The target is a ricin B lectin domain-containing protein from the mushroom family Strophariaceae. Its site consists mostly of loops, with aromatic and other nonpolar side chains beside a few polar and charged ones.

Target sequence: MYFKTFVASVLLTLGVAANPLASRAACVVLSPGKYTISLAATGWQLRPFHHAFAPPAIESHQDAPTGQLGVWSLTNAPQSAYYISNVGEGNVVSTLSFSGLQPYTTSVGGAVAFAIQCAGNGTYVIKNPTADEVWNAEPDAWVKIIGAKGDISQRFLFQKV

The starting design is a 63-residue minibinder: MEERLKKISDEIDQYAVFIEYSVLKLKSGTLSEEEKKEYAEAYEDNKRRRSEALKEFRRVAAQ

The binder's first helix lies across target Pro55, Leu96, Tyr104 and Trp142, while its second meets target Phe53. All structures and binding effects described here are computed predictions, not laboratory measurements. Substitutions are always in the binder, and the residues they touch belong to the target.

## Candidate 1

Problem: Binder Val17 rests on target Pro55 and Leu96, and binder Tyr39 on Phe53. What happens on changing valine 17 to phenylalanine and tyrosine 39 to methionine?

Solution: The candidate scores below the start and cannot be placed reliably. A ring may be too bulky at 17, though either substitution could be responsible.

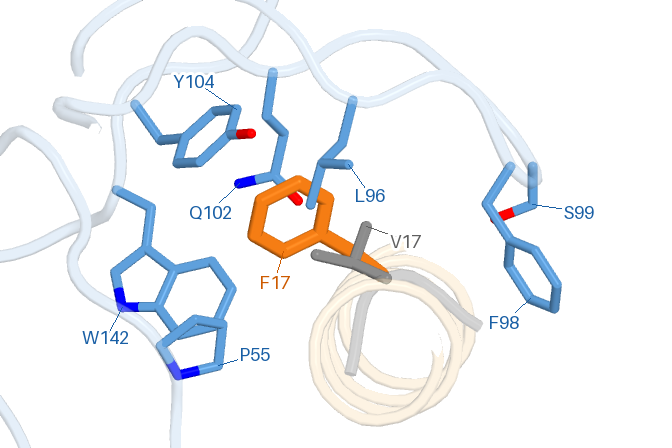
Valine 17 to phenylalanine, with the old side chain gray, the new one orange, and target residues including Pro55 and Leu96 blue. Each close-up shows one of several predicted models, with close polar atoms joined by dashes; only those that persist from model to model count as bonds in the text.

## Candidate 2

Problem: Binder Tyr21, a turn from Val17, touches target Phe53, Ala54, Pro55 and Tyr104. How do valine 17 to tyrosine and tyrosine 21 to methionine fare?

Solution: They bring a predicted loss, with no dependable binding position. A ring at 17 may be unable to replace the one removed from 21.

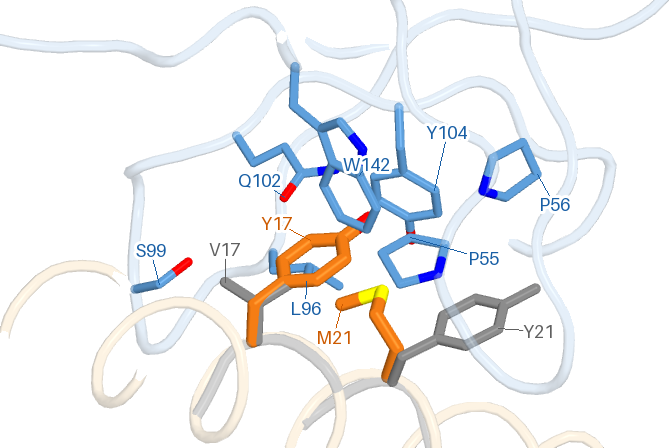
Valine 17 to tyrosine and tyrosine 21 to methionine, near target Pro55, Leu96 and Tyr104.

## Candidate 3

Problem: Binder Glu20 touches target Leu96 and Phe98 and hydrogen-bonds to the backbone of Ser97, Phe98 and Ser99. What about glutamate 20 to leucine with tyrosine 21 to glutamine?

Solution: This scores below the start, and its placement is uncertain. Giving up both hydrogen bonds and a broad aromatic surface may cost too much.

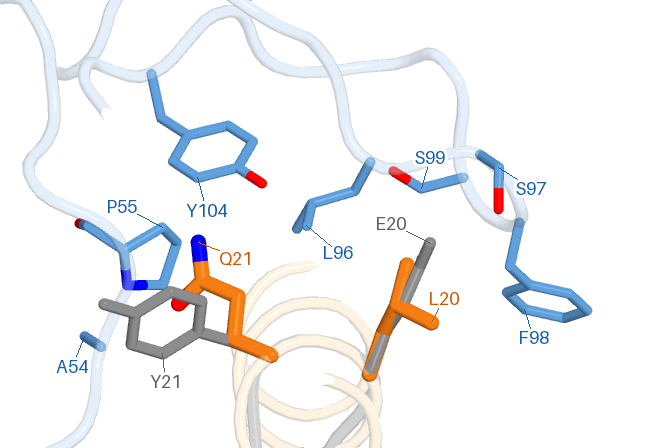
Glutamate 20 to leucine and tyrosine 21 to glutamine, near target Pro55, Phe98 and Tyr104.

## Candidate 4

Problem: Binder Phe18 lies against target Ala54, Pro55 and Trp142. What follows from phenylalanine 18 to alanine, plus tyrosine 39 to methionine beside Phe53?

Solution: A predicted loss follows, without a trustworthy pose. Each helix gives up a ring, plausibly thinning the interface.

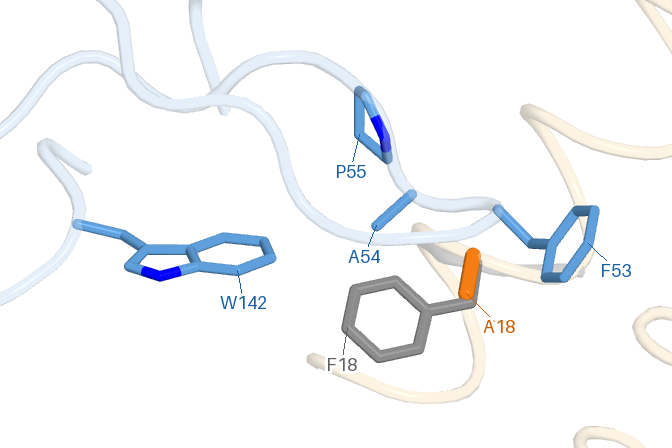
Phenylalanine 18 to alanine, beside target Ala54, Pro55 and Trp142.

## Candidate 5

Problem: Binder Gln14 leans on target Trp142, and Tyr21 reaches from Phe53 to Tyr104. How do glutamine 14 to isoleucine and tyrosine 21 to leucine compare?

Solution: They score below the start, leaving the docking unresolved. Nonpolar character alone may not replace the shape of the original side chains.

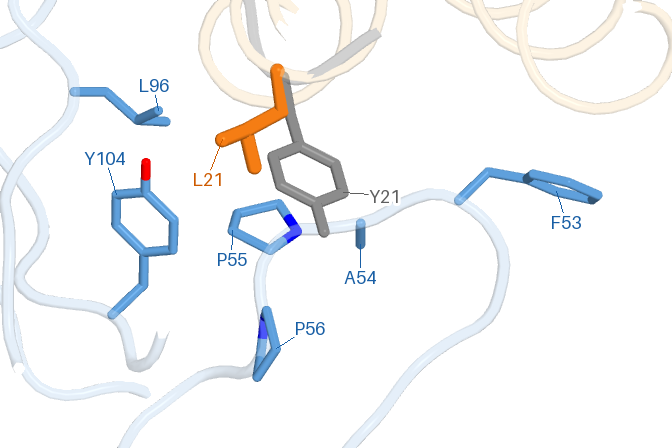
Tyrosine 21 to leucine, among target Phe53, Pro55 and Tyr104.

## Candidate 6

Problem: Binder Glu20 holds the target's Ser97 loop, and Tyr39 meets Phe53. What comes of glutamate 20 to tryptophan and tyrosine 39 to isoleucine?

Solution: The result is a predicted loss with no reliable placement. Tryptophan might crowd the loop, or isoleucine might cover Phe53 poorly.

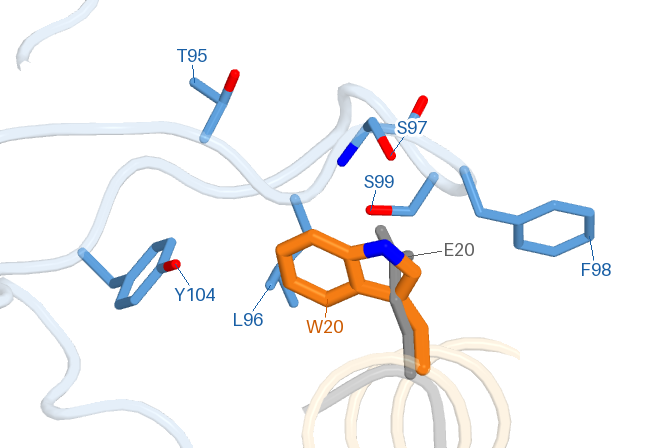
Glutamate 20 to tryptophan, beside target Leu96, Ser97 and Phe98.

## Candidate 7

Problem: Binder Leu24 only grazes target Leu96 and Tyr104, while Tyr39 touches Phe53. Do leucine 24 to alanine and tyrosine 39 to phenylalanine matter?

Solution: The pair scores below the start, which remains the best design so far. The pose is uncertain, and the old contacts offer no clear explanation.

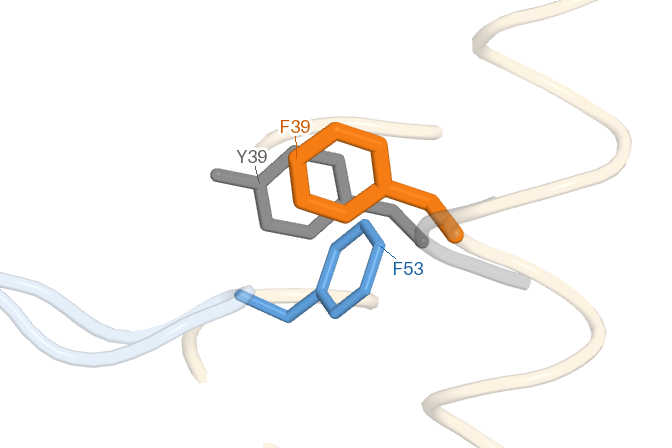
Tyrosine 39 to phenylalanine, beside target Phe53.

## Candidate 8

Problem: Binder Phe18 covers target Ala54, Pro55 and Trp142, and Glu20 bonds to the Ser97 loop. What about phenylalanine 18 to asparagine with glutamate 20 to isoleucine?

Solution: A large predicted gain makes this the best design so far, and both substitutions carry forward. Asn18 touches only Ala54, and Ile20 only Leu96. Elsewhere, binder Gln14 gains a hydrogen bond to target Tyr104, Val17 settles against that same ring, and Tyr21 reaches Val108. Removing the bulky Phe18 may let the helix seat differently, but neither substitution is tested alone.

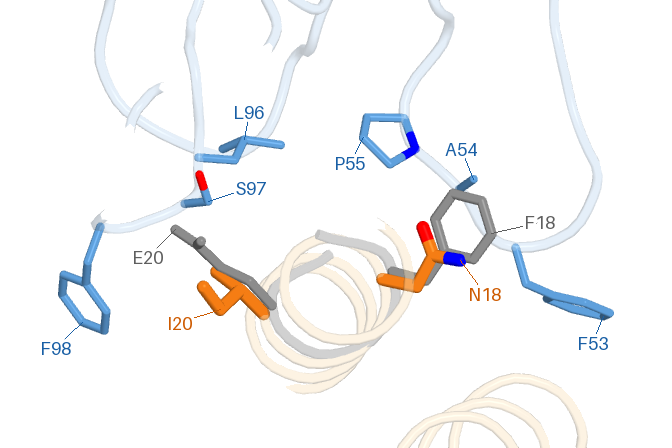
Phenylalanine 18 to asparagine and glutamate 20 to isoleucine, near target Ala54, Pro55 and Leu96.

## Candidate 9

Problem: Binder Tyr21 now touches target Phe53, Ala54, Pro55 and Val108, and Tyr39 shares Phe53. What do tyrosine 21 to valine and tyrosine 39 to phenylalanine do?

Solution: The candidate scores about level and is not kept. The binder adopts a different pose, with Val21 against Phe53 and Phe98, and Phe39 against Phe98 and Ser99. These new contacts may offset those surrendered.

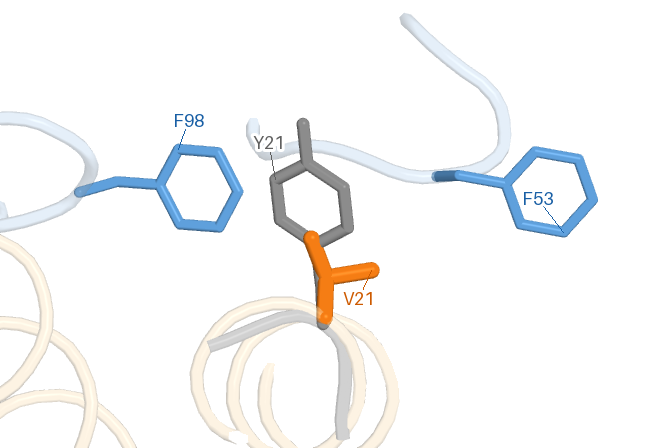
Tyrosine 21 to valine, with target Phe53 and Phe98.

## Candidate 10

Problem: Binder Asp13 hydrogen-bonds to target Ser99 and touches Leu101, while Leu24 meets Val108. How do aspartate 13 to tyrosine and leucine 24 to glutamine fare?

Solution: They score below the best design so far. Tyr13 contacts Leu101 and Trp142 and bonds to the Leu101 backbone, but Gln24 only skims the target. The recently gained contacts with Tyr104 and Val108 disappear, which may outweigh the additions.

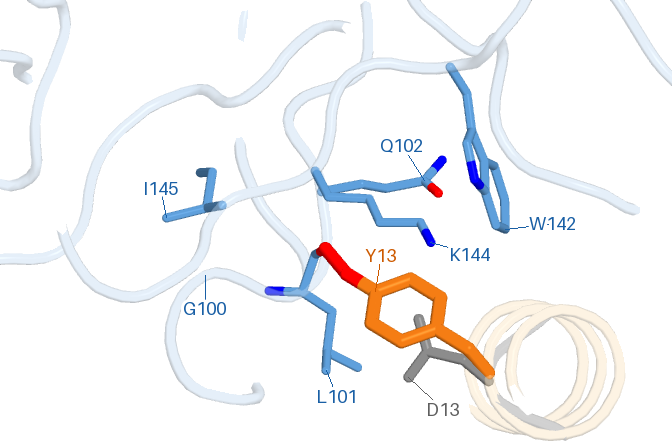
Aspartate 13 to tyrosine, near target Leu101, Trp142 and Lys144.

## Candidate 11

Problem: Binder Lys27, in the first helix, and Leu54, in the second, make no lasting target contact. What happens with lysine 27 to glutamate and leucine 54 to glutamate?

Solution: There is a predicted gain, and both are kept. Neither glutamate holds onto the target, so contacts do not explain it. The binder's more negative charge is one possible influence.

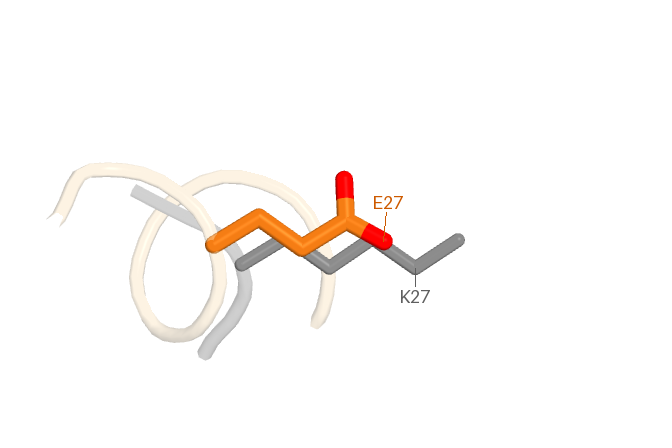
Lysine 27 to glutamate, with no target residue near enough to draw.

## Candidate 12

Problem: Binder Ser9 has no regular partner on the target, while Tyr39 sits against Phe53. What follows from serine 9 to glutamate and tyrosine 39 to alanine?

Solution: The predicted loss is large, and the binder cannot be placed with confidence. Alanine is probably too short to cover Phe53, though Glu9 may contribute.

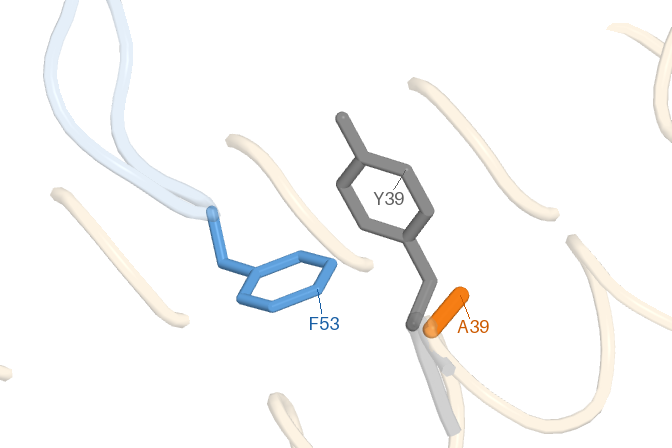
Tyrosine 39 to alanine, beside target Phe53.

## Candidate 13

Problem: Binder Lys25 touches target Val108, and Glu38 touches Phe53. How do lysine 25 to glutamate and glutamate 38 to aspartate compare?

Solution: They score far below the best design so far. Asp38 still meets Phe53, but Glu25 lets go of the target. Binder Val17 trades Tyr104 for Leu101, Ile20 loses Ser97 and Tyr21 loses Val108, suggesting a less snug first helix.

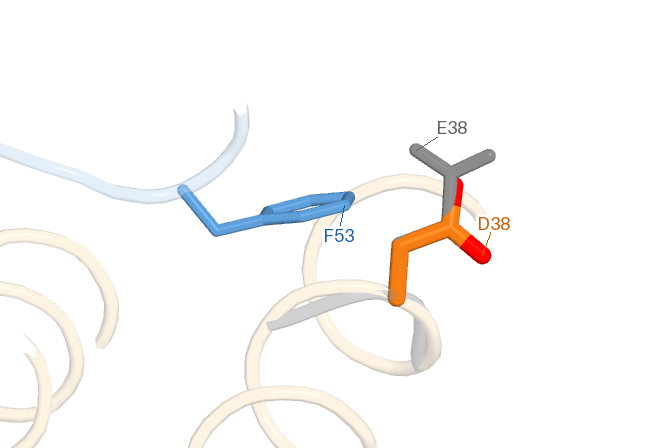
Glutamate 38 to aspartate, beside target Phe53.

## Candidate 14

Problem: Binder Leu24 also lies against target Val108. What if leucine 24 to phenylalanine accompanies glutamate 38 to aspartate beside Phe53?

Solution: This gives a predicted loss, although both positions keep their partners. Binder Asp13 leaves Leu101 for Trp142 and a salt bridge with Lys144, while Val17 loses Tyr104 and Ile20 loses Ser97. The shorter Asp38 appears in both this loss and the previous one, making it a suspect without isolating it.

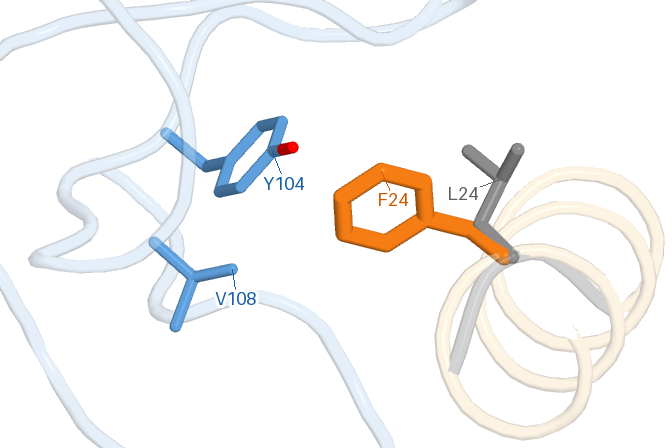
Leucine 24 to phenylalanine, near target Tyr104 and Val108.

## Candidate 15

Problem: Binder Ile20 touches target Leu96 and Ser97, while Arg50 has no persistent contact. What comes of isoleucine 20 to glutamate and arginine 50 to tyrosine?

Solution: The candidate scores above the best design so far and replaces it. The pose shifts, and the restored Glu20 touches Leu96 and Phe98 and bonds to the backbone of Ser97, Phe98 and Ser99, plus the Ser99 side chain. Binder Asp13 gains Trp142 and a salt bridge with Lys144, and Gln14 hydrogen-bonds to Trp142. Val17 leaves Tyr104, and Tyr21 and Leu24 leave Val108.

A carboxylate can accept hydrogen bonds from a loop's backbone amides, which plausibly explains the gain. Tyr50 stays off the target but could help indirectly.

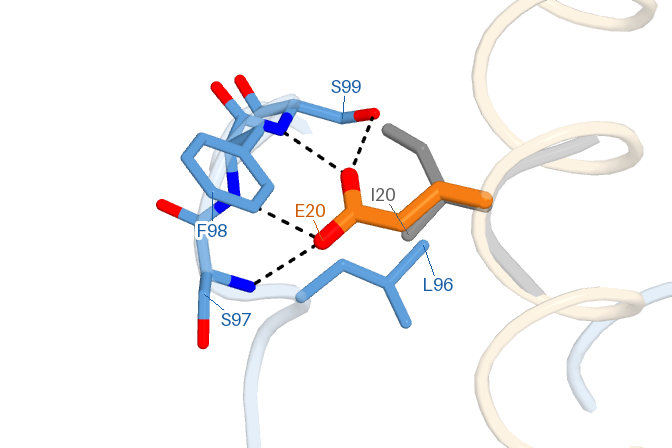
Isoleucine 20 to glutamate, beside target Leu96, Ser97, Phe98 and Ser99.

## Candidate 16

Problem: Binder Asp13 meets target Leu101, Trp142 and Lys144, and Val17 nestles among Pro55, Leu96 and Leu101. What about aspartate 13 to serine with valine 17 to tyrosine?

Solution: A large predicted loss results. Tyr17 adds backbone hydrogen bonds to Gly100, Leu101 and Gln102, but Ser13 loses contact and Glu20 loses its bonds to Ser99. The missing salt bridge and disturbed loop may cost more than tyrosine supplies.

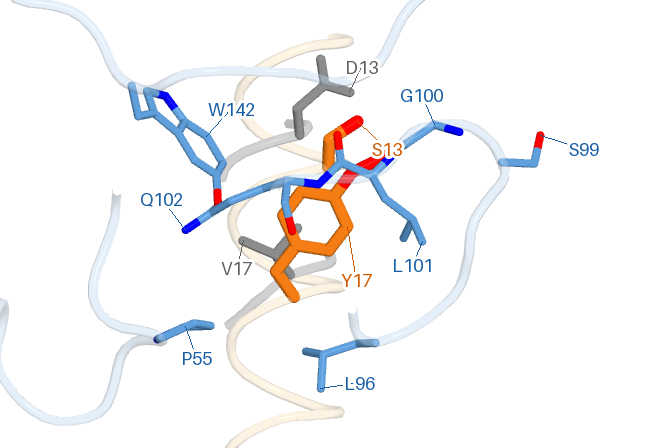
Aspartate 13 to serine and valine 17 to tyrosine, near target Pro55, Leu101 and Trp142.

## Candidate 17

Problem: Binder Asn18 touches target Ala54, and Tyr39 touches Phe53. How do asparagine 18 to leucine and tyrosine 39 to methionine fare?

Solution: They score far below the best design so far, with no convincing placement. Position 18 may prefer a small polar residue, but every candidate with Met39 has also lost, so the cause is unresolved.

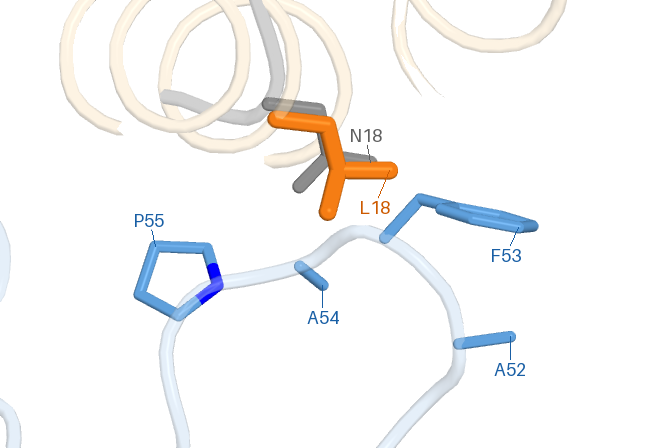
Asparagine 18 to leucine, near target Phe53, Ala54 and Pro55.

## Candidate 18

Problem: Binder Val17 contacts target Pro55, Leu96 and Leu101, while Leu24 just brushes Tyr104. What do valine 17 to methionine and leucine 24 to methionine do?

Solution: They bring a predicted loss. Met24 reaches Tyr104 and Val108, but Met17 lies against Gln102 and Trp142, and binder Gln14 loses its hydrogen bond to Trp142. The longer chain seems to fit poorly where valine sat.

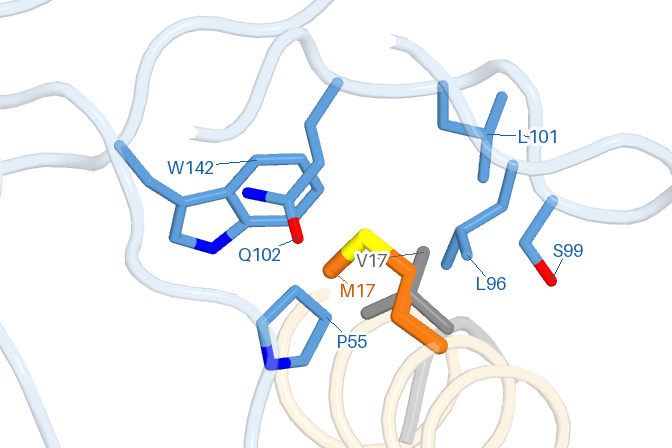
Valine 17 to methionine, among target Pro55, Leu96, Gln102 and Trp142.

## What this target wants

The best design overall is candidate 15: MEERLKKISDEIDQYAVNIEYSVLKLESGTLSEEEKKEYAEAYEDNKRRYSEAEKEFRRVAAQ

It scores far above the start, with a confidently predicted interface. It carries phenylalanine 18 to asparagine, lysine 27 to glutamate, arginine 50 to tyrosine and leucine 54 to glutamate. Of these, only Asn18 steadily touches the target.

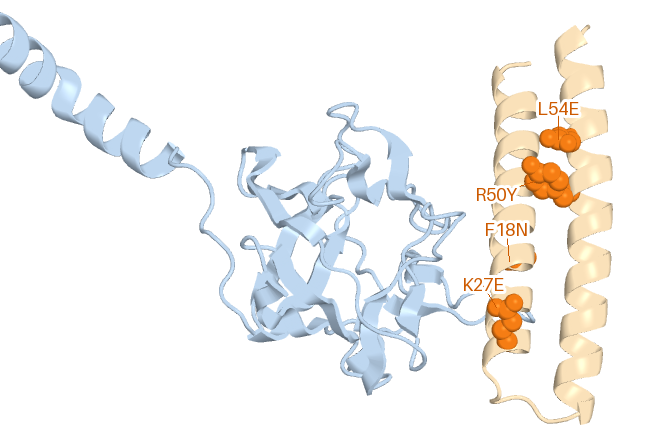
The final complex, with the target pale blue, the binder pale orange and side chains that differ from the start as orange spheres.

The predictions favor a first helix with a nonpolar center: compact Val17 against target Pro55, Leu96 and Leu101, and aromatic Tyr21 across Phe53 through Pro56 and Tyr104. Polar binder residues surround it. Glu20 hydrogen-bonds to the Ser97 loop, Gln14 bonds to Trp142, and small Asn18 sits by Ala54. Binder Asp10 and Asp13 pair with target Lys144, and binder Lys6 with target Glu138. On the second helix, Glu38, Tyr39 and Ala42 gather around target Phe53.

The predictions argue against larger residues at binder position 17, aspartate at 38, and giving up the acid at 13. Replacing Tyr21 or Tyr39 never brings a predicted gain, and at best ties in a different pose. Because all substitutions come in pairs, these preferences are inferences, but together they favor a compact, well-fitted center with polar anchors over extra bulk at the interface.